Editing a minibinder against the chemotaxis protein CheW

Target, CheW from Sphaerotilaceae: MRQMLRLAAAGESLLVPIEAVHEILEVGALTVIPRSPALLRGVMNLRGAVVPVIDLAARFGMAPTQIERRSAIVVVGLEGDAERERLTAGMLVDSVFEVLEVRADQLEPVPTLGVRIPAGLVLGMVNLPGGYSAVLNLEQILHPEQLCELIGAAQAD

Starting binder, 63 residues: MKTFEEKVKEKAKKFEEPKKEYFKRQGYKPDSKYGKYQIEIQSLLVAAIAVANDDDDFFDFLQ

Co-folded model of the target and the binder:
Amino acid sequence: MRQMLRLAAAGESLLVPIEAVHEILEVGALTVIPRSPALLRGVMNLRGAVVPVIDLAARFGMAPTQIERRSAIVVVGLEGDAERERLTAGMLVDSVFEVLEVRADQLEPVPTLGVRIPAGLVLGMVNLPGGYSAVLNLEQILHPEQLCELIGAAQAD
Amino acid sequence: MKTFEEKVKEKAKKFEEPKKEYFKRQGYKPDSKYGKYQIEIQSLLVAAIAVANDDDDFFDFLQ
């Protein structure tokens, strides 16, 4: 039994483990890095740290998020095995909903057809009353090495 | 002449040690699997903004 935060991006219902969620913020002013890809929507100052904000729809290869009143930034972390070994990033999403419990036997394999989200970014699917929701693979979504490359290669067109 | 990418990487190296020290004060392991990427990402972000705006102090991450 795991608690998951349900959220929406690019018309998809999505789940992330609640233990990876550090906080949920309204979308405020973001500092845009000139010529950055749509994936890197901007950066924010979170209690003295510079935190990248990933546009989750753009990460899926879809149209970038249109920020509206329900939009949110979900601050998540990748942590090491036993120590403070954290990478923190924000995910820009269309909406945030409820926390719900997911049993391990509710997790189904990602189907080969009919999924709009790139399969490597999803760990599995969960059948919920409103339909299926995809459990996100946060390590692949944030992909630390790719983030370093994207930021370091910011275009000078 | 240096490209934007080269300027960013060069400037990011100047931020790495101060950022590492900041995280150590927070009880962080900067040489761990994700800790090293956190430091690198933070340094690259600050550098990219500084180069793009020609402003070395755009984000003061040492305050």

The binder starts with its second helix across a largely hydrophobic patch of CheW, formed by Ile33, Val43, Val50, Pro52, Leu87 and the helical stretch from Pro144 to Ile151. At one edge, the binder's first loop meets CheW's Arg84, Glu85 and Arg86, with CheW's Glu139 close by. All structures and binding outcomes here come from computer prediction, and none has been measured in the lab.

Trial 1. With Tyr34Phe/Glu40Arg/Ile41Ser, predicted binding is weaker. The model cannot place the variant reliably, so any explanation rests on the old contacts. Binder Tyr34 loses the hydroxyl that can hydrogen bond to CheW's Glu139, and position 40 reverses its charge. Serine is also a small, polar substitute for Ile41, which rests on CheW's Pro52, Leu87, Leu147 and Cys148.

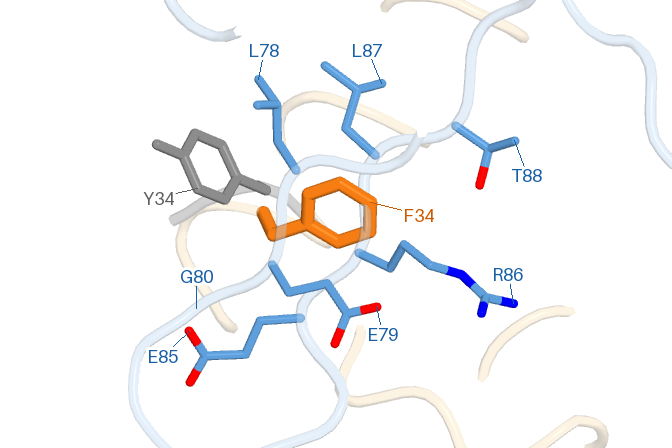
Tyr34Phe overlaid on the earlier pose near CheW's Leu78, Arg86 and Leu87, with the old side chain gray, the new one orange and target residues blue. In every panel, a dashed line is a polar contact in that particular model; the description keeps to bonds found in a majority of the models.

Trial 2. Tyr28Leu/Lys29Asp/Tyr34Leu is expected to hurt, and the binder's position becomes uncertain. In the working design, Tyr28 lies against CheW's Arg86 and bonds to its backbone, while Tyr34 spreads over CheW's Leu78 to Gly80, Arg86, Leu87 and Pro144. Leucine offers neither a flat ring nor a hydroxyl. Binder Lys29 bonds through its backbone, so its replacement seems the least suspect.

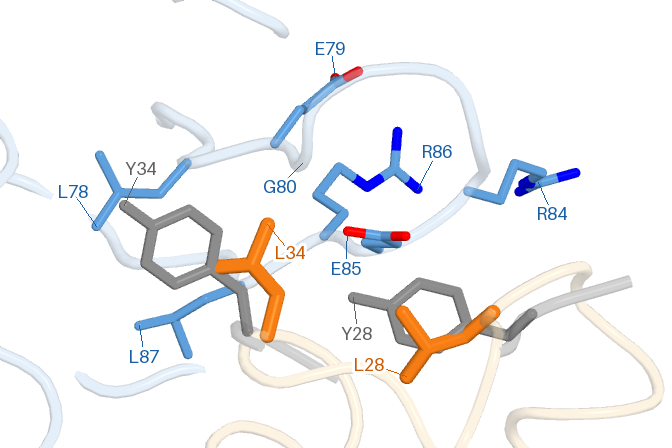
Tyr34Leu and Tyr28Leu on the earlier pose, beside CheW's Leu78 and Arg84 to Leu87.

Trial 3. The Ile41Arg/Val46Leu variant is predicted to bind worse, with no dependable placement. Arginine brings a long, charged side chain to the nonpolar seat of binder Ile41, which probably suits it no better than serine. Val46Leu is a milder change against CheW's Val50, but its share is unknown.

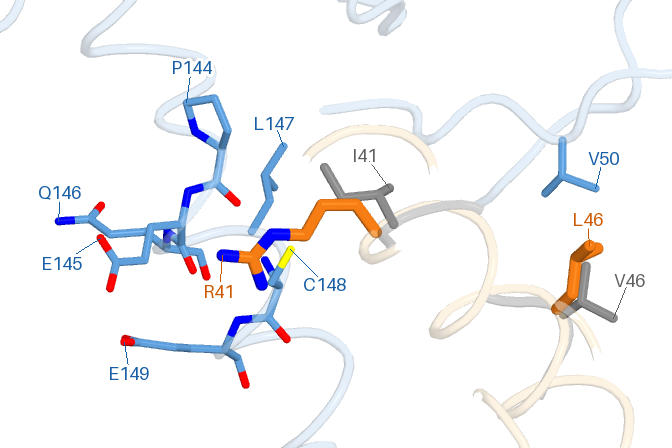
Ile41Arg and Val46Leu on the earlier pose, with CheW's Val50, Leu147 and Cys148.

Trial 4. Phe4Leu/Leu45Tyr/Phe59Leu is predicted to diminish binding and leaves the docking unresolved. Neither of the binder's two phenylalanines has a lasting target contact, whereas its Leu45 nestles among CheW's Ile33, Val43, Val50, Pro52 and Ile151. A tyrosine ring may be too bulky there, though the other edits could disturb the binder's own fold.

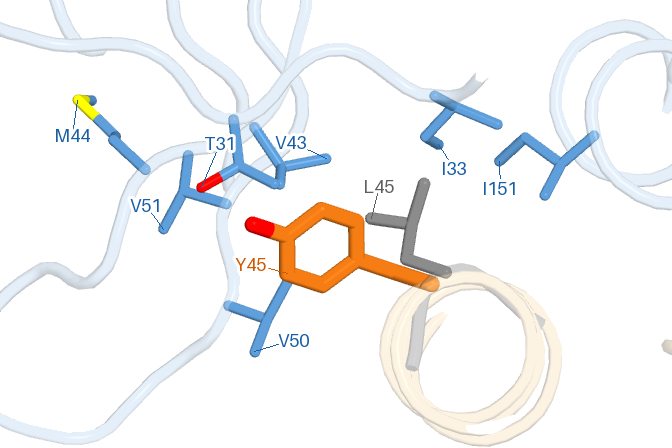
Leu45Tyr on the earlier pose, among CheW's Ile33, Val43, Val50 and Ile151.

Trial 5. Lys33Thr/Glu40Met gives weaker predicted binding and no trustworthy complex. Threonine cannot replace the salt bridge from binder Lys33 to CheW's Glu139. Methionine might seem a good neighbour for CheW's Cys148, but any benefit fails to show in this pairing.

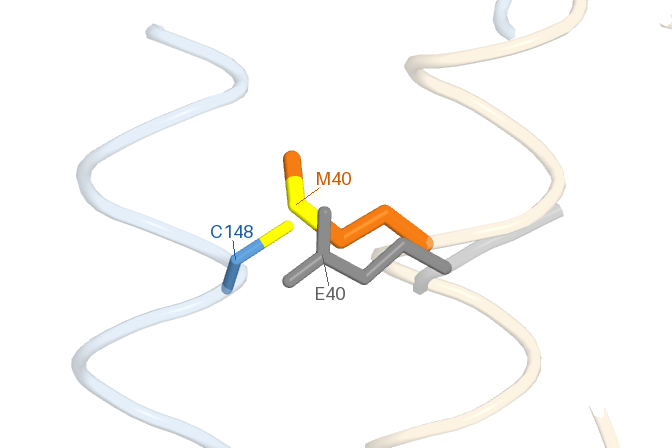
Glu40Met on the earlier pose, next to CheW's Cys148.

Trial 6. Under Glu5Phe/Leu45Gly the modelled interface deteriorates, and the pose is in doubt. Glycine removes the side chain that fills the hydrophobic hollow around CheW's Val43, and it tends to destabilize helices. That looks more costly than replacing binder Glu5, which only rests on CheW's Ala153.

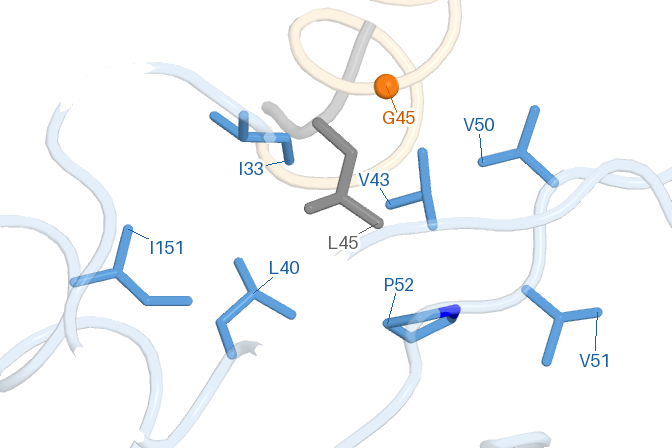
Leu45Gly with CheW's Ile33, Val43, Val50, Pro52 and Ile151.

Trial 7. Val8Ile/Leu45Phe/Phe61Gly is expected to hurt, again without a convincing binding mode. Binder Val8 and Phe61 only graze CheW, at Ile151 and Gly48 respectively, so suspicion falls on position 45. Phenylalanine lacks tyrosine's hydroxyl, which suggests the trouble with both is the size or shape of the ring.

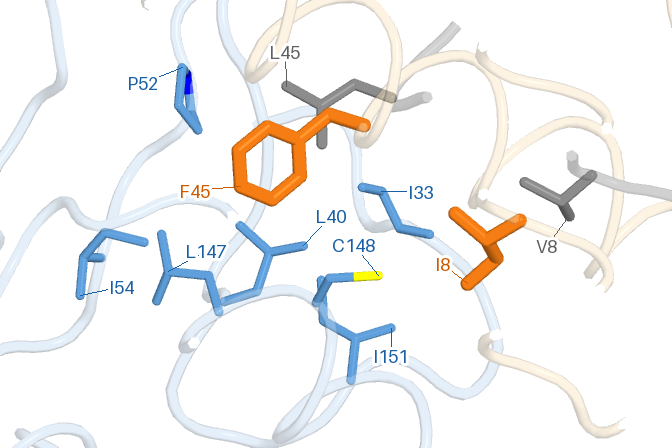
Leu45Phe and Val8Ile near CheW's Ile33, Pro52, Leu147 and Ile151.

Trial 8. Predicted binding is weaker for Gln26Tyr/Tyr28Phe/Leu44Phe, whose placement is unreliable. Binder position 28 keeps its ring but loses the hydroxyl that may supply the bond to CheW's Arg86 backbone. Phenylalanine at 44 could crowd CheW's Cys148 and Ile151, where leucine sits. Binder Gln26 bonds to CheW's Arg84 through its backbone, which tyrosine could in principle also do.

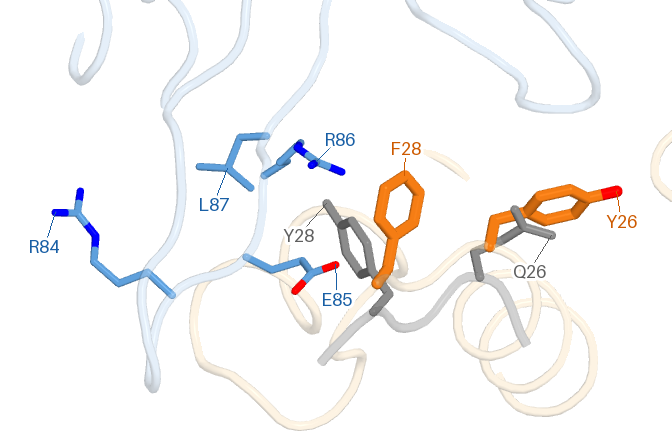
Tyr28Phe and Gln26Tyr alongside CheW's Arg84 to Leu87.

Trial 9. Phe4Leu/Tyr28Asp/Gln38Asp is predicted to bind worse, and no clear pose emerges. Aspartate at binder position 28 might attract CheW's arginines, but it gives up the ring that covers Arg86. At 38 it is probably too short to reproduce glutamine's packing on CheW's Leu87 and bond to the Thr88 backbone.

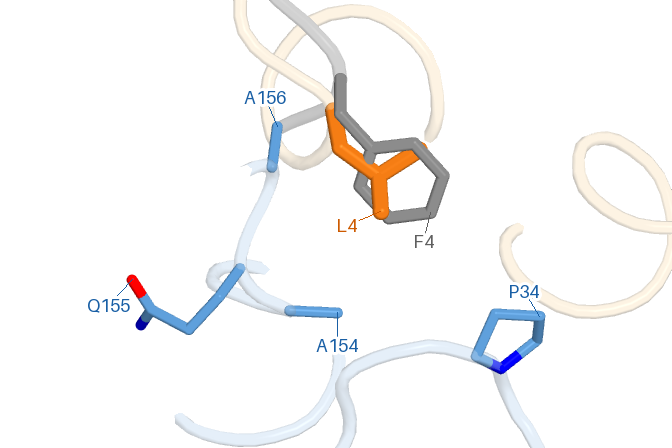
Phe4Leu on the earlier pose, near CheW's Pro34 and Ala154 to Ala156.

Trial 10. Gln26Arg/Phe61Gln leaves predicted binding about the same, and the working design stays. Binder Gln26 contributes a backbone bond and Phe61 hardly reaches CheW, so neither side chain may matter much. The variant's pose is too uncertain to confirm that.

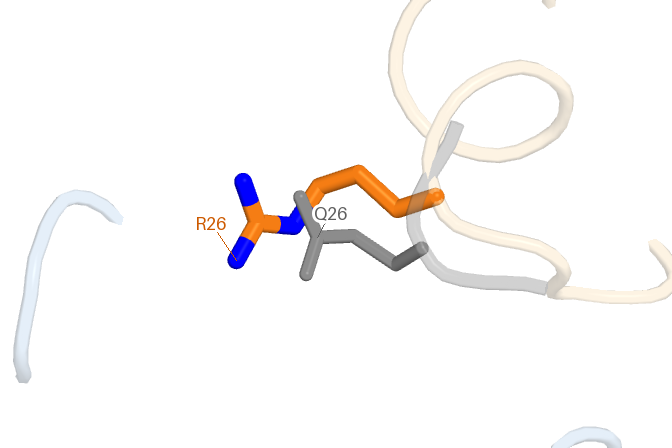
Gln26Arg, with no CheW residue close enough to be drawn.

Trial 11. Leu44Thr/Ile49Ser is predicted to diminish binding, with the docking left unsettled. Binder Leu44 covers CheW's Cys148 and Ile151, and binder Ile49 covers CheW's Thr31 and Ile33. Smaller, polar residues would bury less of this surface, and both are poorer helix formers.

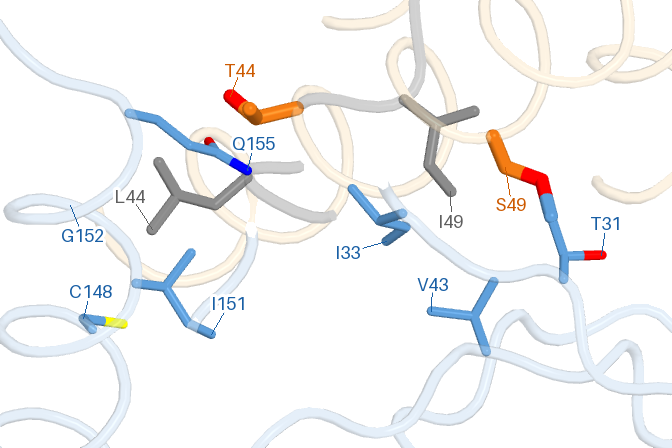
Ile49Ser and Leu44Thr with CheW's Thr31, Ile33, Cys148 and Ile151.

Trial 12. The modelled interface deteriorates with Lys9Leu/Phe23Leu/Tyr34Leu, and the model has little confidence in the arrangement. Binder Lys9 touches only CheW's Gly152, and Phe23 has no regular target partner. The likeliest cost is the loss of Tyr34's broad packing and its bond to CheW's Glu139, as in trial 2.

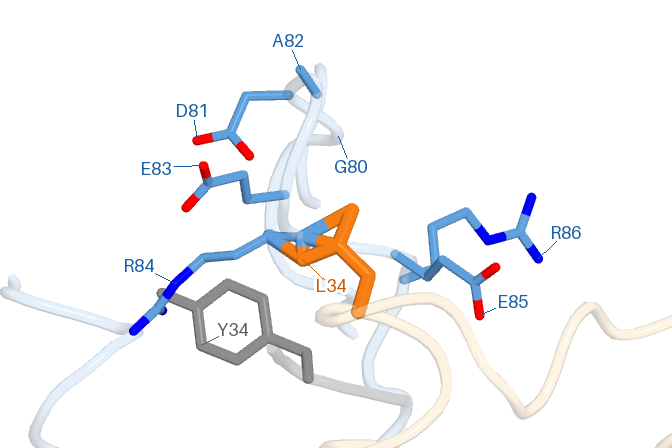
Tyr34Leu beside the CheW loop from Gly80 to Arg86.

Trial 13. Gln38Leu/Ile41Val/Leu44Ile is expected to hurt, and it too lacks a credible pose. The edits look mild, yet leucine cannot make a side-chain bond to CheW's Thr88, valine shortens the reach toward CheW's Leu147, and isoleucine changes the shape presented to CheW's Ile151. Hydrophobicity alone appears insufficient on this face.

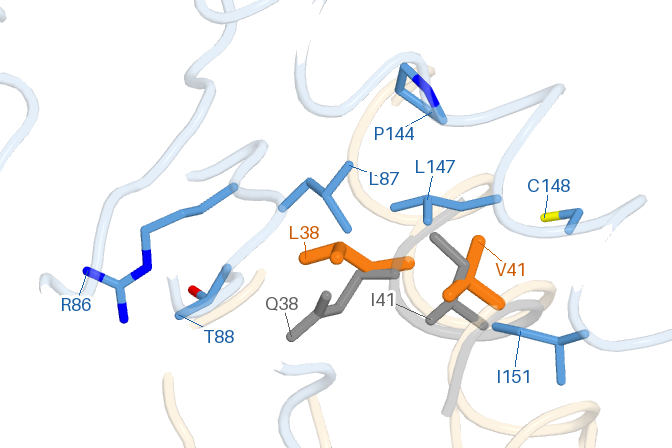
Ile41Val and Gln38Leu on the earlier pose, with CheW's Leu87, Thr88, Leu147 and Cys148.

Trial 14. For Tyr22Phe/Tyr34His, predicted binding is weaker and the placement doubtful. Binder Tyr22 merely brushes CheW's Gly48, which points toward position 34. Histidine is aromatic and can hydrogen bond, but it may be too short to reach CheW's Glu139 while covering the same surface.

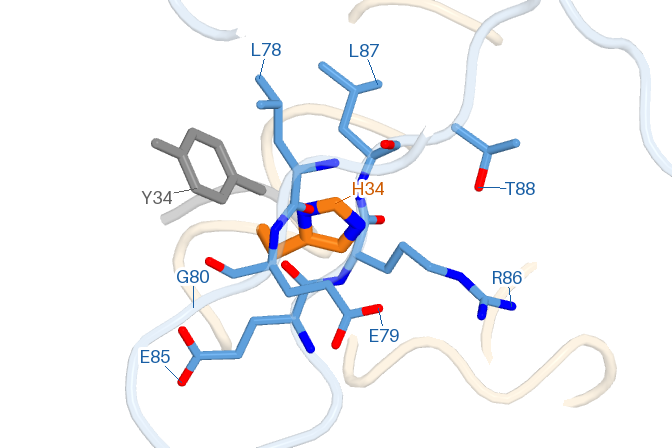
Tyr34His on the earlier pose, near CheW's Leu78 to Gly80, Arg86 and Leu87.

Trial 15. Lys13Glu/Leu45Ile is predicted to boost binding greatly, and both edits enter the working design. Binder Ile45 keeps CheW's Ile33, Val43 and Ile151 but lets go of Val50 and Pro52, while position 13 has no stable target contact before or after. Elsewhere, binder Tyr22 gains contacts with CheW's Ala49 and the Val50 backbone, and Glu5 reaches CheW's Ala156. Binder Lys9, Lys29 and Ser32 lose contacts. Isoleucine may seat the helix better, or the charge reversal may help indirectly, but the contacts do not explain so large a gain.

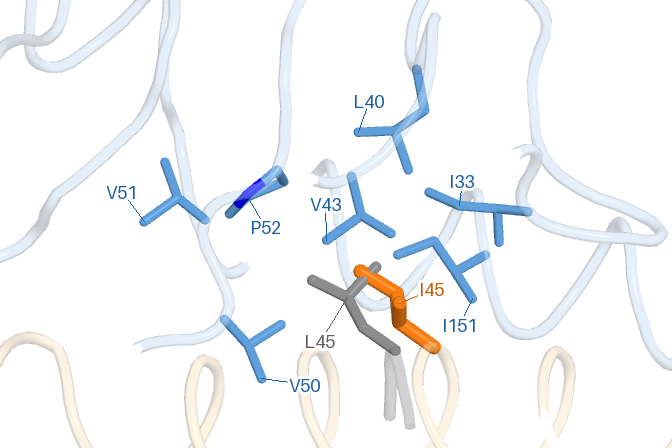
Leu45Ile among CheW's Ile33, Val43, Val50, Pro52 and Ile151.

Trial 16. Val8His/Ser32Tyr/Glu40Phe is predicted to bind far worse than the new working design, and its pose cannot be trusted. Binder Ser32 now hydrogen bonds to CheW's Glu85, an arrangement a large tyrosine could upset, while Val8 only skims CheW's Gln155. Phenylalanine joins arginine and methionine as a replacement for binder Glu40 in a losing variant, though none is tested alone.

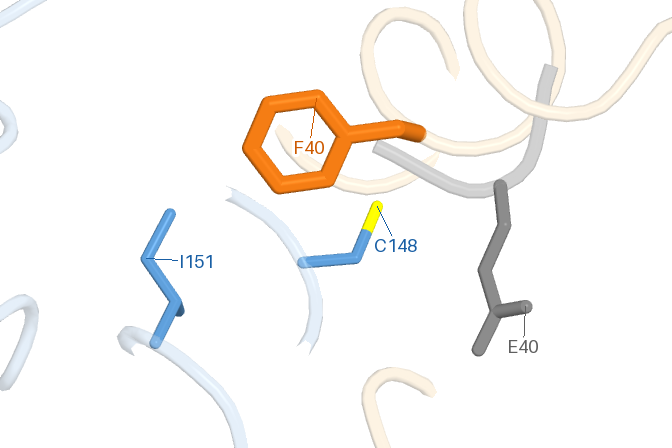
Glu40Phe next to CheW's Cys148 and Ile151.

Trial 17. With Gln38Glu/Gln42Met/Ile45Leu the modelled interface deteriorates, and the binder adopts a different pose. Its Glu38 trades CheW's Leu87 for Val51 and Thr88, and its Met42 spreads from CheW's Val50 to Val43 and Pro52. The restored leucine leaves CheW's Ile33 and Val43 for Leu40, Pro52 and Leu147, keeping Ile151. New contacts evidently need not mean a better fit. The result is consistent with a preference for isoleucine at 45, without proving it.

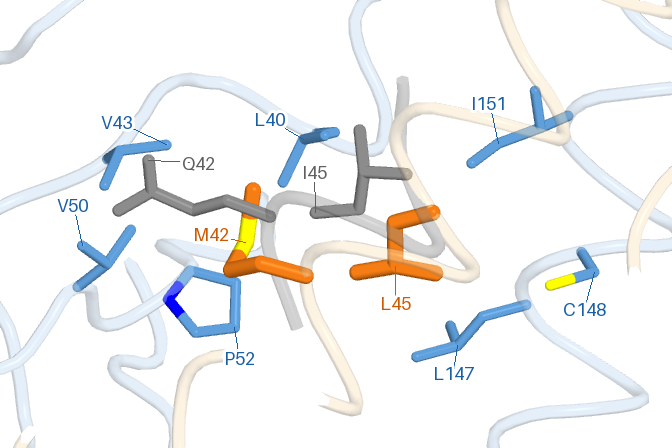
Ile45Leu and Gln42Met, with the old binder overlaid on the new pose, near CheW's Leu40, Val43, Val50 and Pro52.

Trial 18. Predicted binding is much stronger with Lys19Arg/Gln42Glu/Ala48Lys, and all three edits are carried forward. Binder Ala48 only rests on CheW's Pro34, whereas lysine packs along CheW's Arg35 and Ile151 and hydrogen bonds to Ser36 and the backbones of Arg35, Leu150, Ile151 and Ala153. Exposed carbonyls at the end of a helix are natural partners for its positive tip. Binder Arg19 adds a bond to CheW's Gly48 backbone, and Glu42 stays on CheW's Val50. The binder's Phe4 and Glu5 shift toward CheW's Ala154, while its Tyr22 loses the Val50 bond. Lys48 is the most plausible driver, although it is not isolated.

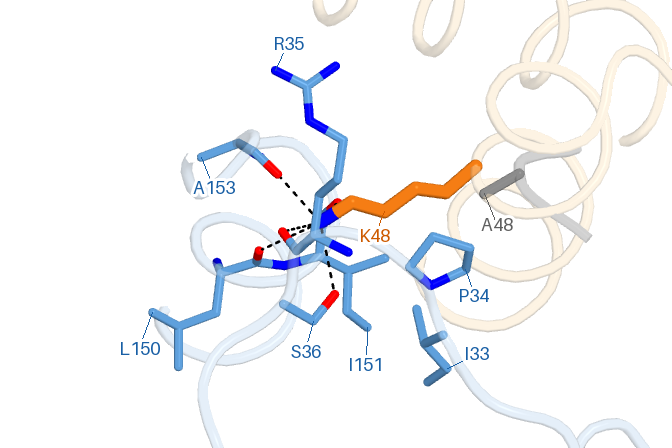
Ala48Lys with CheW's Pro34, Arg35, Ser36, Leu150, Ile151 and Ala153.

Trial 19. Tyr22Phe/Lys29Asp/Phe61Lys is predicted to boost binding, and the edits are kept. Binder Phe22 still lies on CheW's Gly48 and Ala49, despite losing tyrosine's bonds to the Arg47 and Ala49 backbones. Binder Asp29 retains the backbone pairing with CheW's Arg84, and its charge may suit that arginine-bearing loop. Binder Lys61 exchanges packing on CheW's Asn45 for a backbone bond to it. The binder's Ser32 and Lys33 gain bonds to CheW's Glu85 and its Leu44 reaches Gly152, while its Ile41 loses Pro52 and its Lys48 loses Leu150. Tyr22Phe and Lys29Asp appear in earlier losing variants, which supports blaming their companions there.

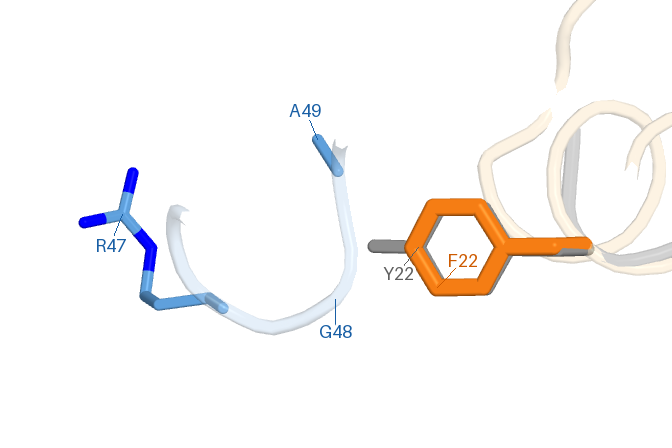
Tyr22Phe against CheW's Arg47, Gly48 and Ala49.

The best design overall is that of trial 19, with a confidently modelled interface and predicted binding far stronger than at the start. It carries Lys13Glu/Lys19Arg/Tyr22Phe/Lys29Asp/Gln42Glu/Leu45Ile/Ala48Lys/Phe61Lys.

Final binder: MKTFEEKVKEKAEKFEEPRKEFFKRQGYDPDSKYGKYQIEIESLIVAKIAVANDDDDFFDKLQ

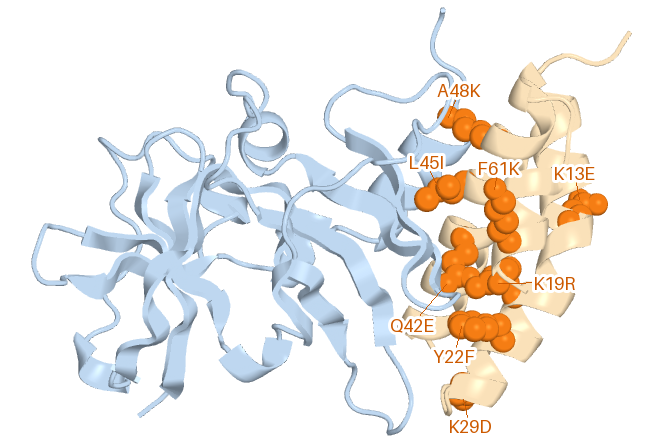
The whole final complex, with CheW pale blue, the binder pale orange and side chains that differ from the start as orange spheres.

What does CheW want from a binder? Every trial combines edits, so each preference is an inference. The predictions favor a closely fitted aliphatic face on the second helix: Ile41 against CheW's Leu147, Cys148 and Ile151, Leu44 against its Ile151 and Gly152, and Ile45 among its Ile33, Val43, Val50, Pro52 and Ile151. At the rim they favor long, positive side chains that reach CheW's backbone, above all binder Lys48 and possibly Arg19.

Toward CheW's Arg84 to Thr88, the predictions favor keeping binder Tyr28 and Tyr34, which each combine ring packing with hydrogen bonding, along with Gln38 and a small polar residue at 32. Binder Glu40, Lys33 and Ile49 are also best left alone on this evidence, while positions 26, 29 and 61 appear more forgiving. The changes to avoid are rings or glycine at 45, polar or shortened side chains at 41, reshaping Leu44, and replacing Tyr28 or Tyr34, even with phenylalanine.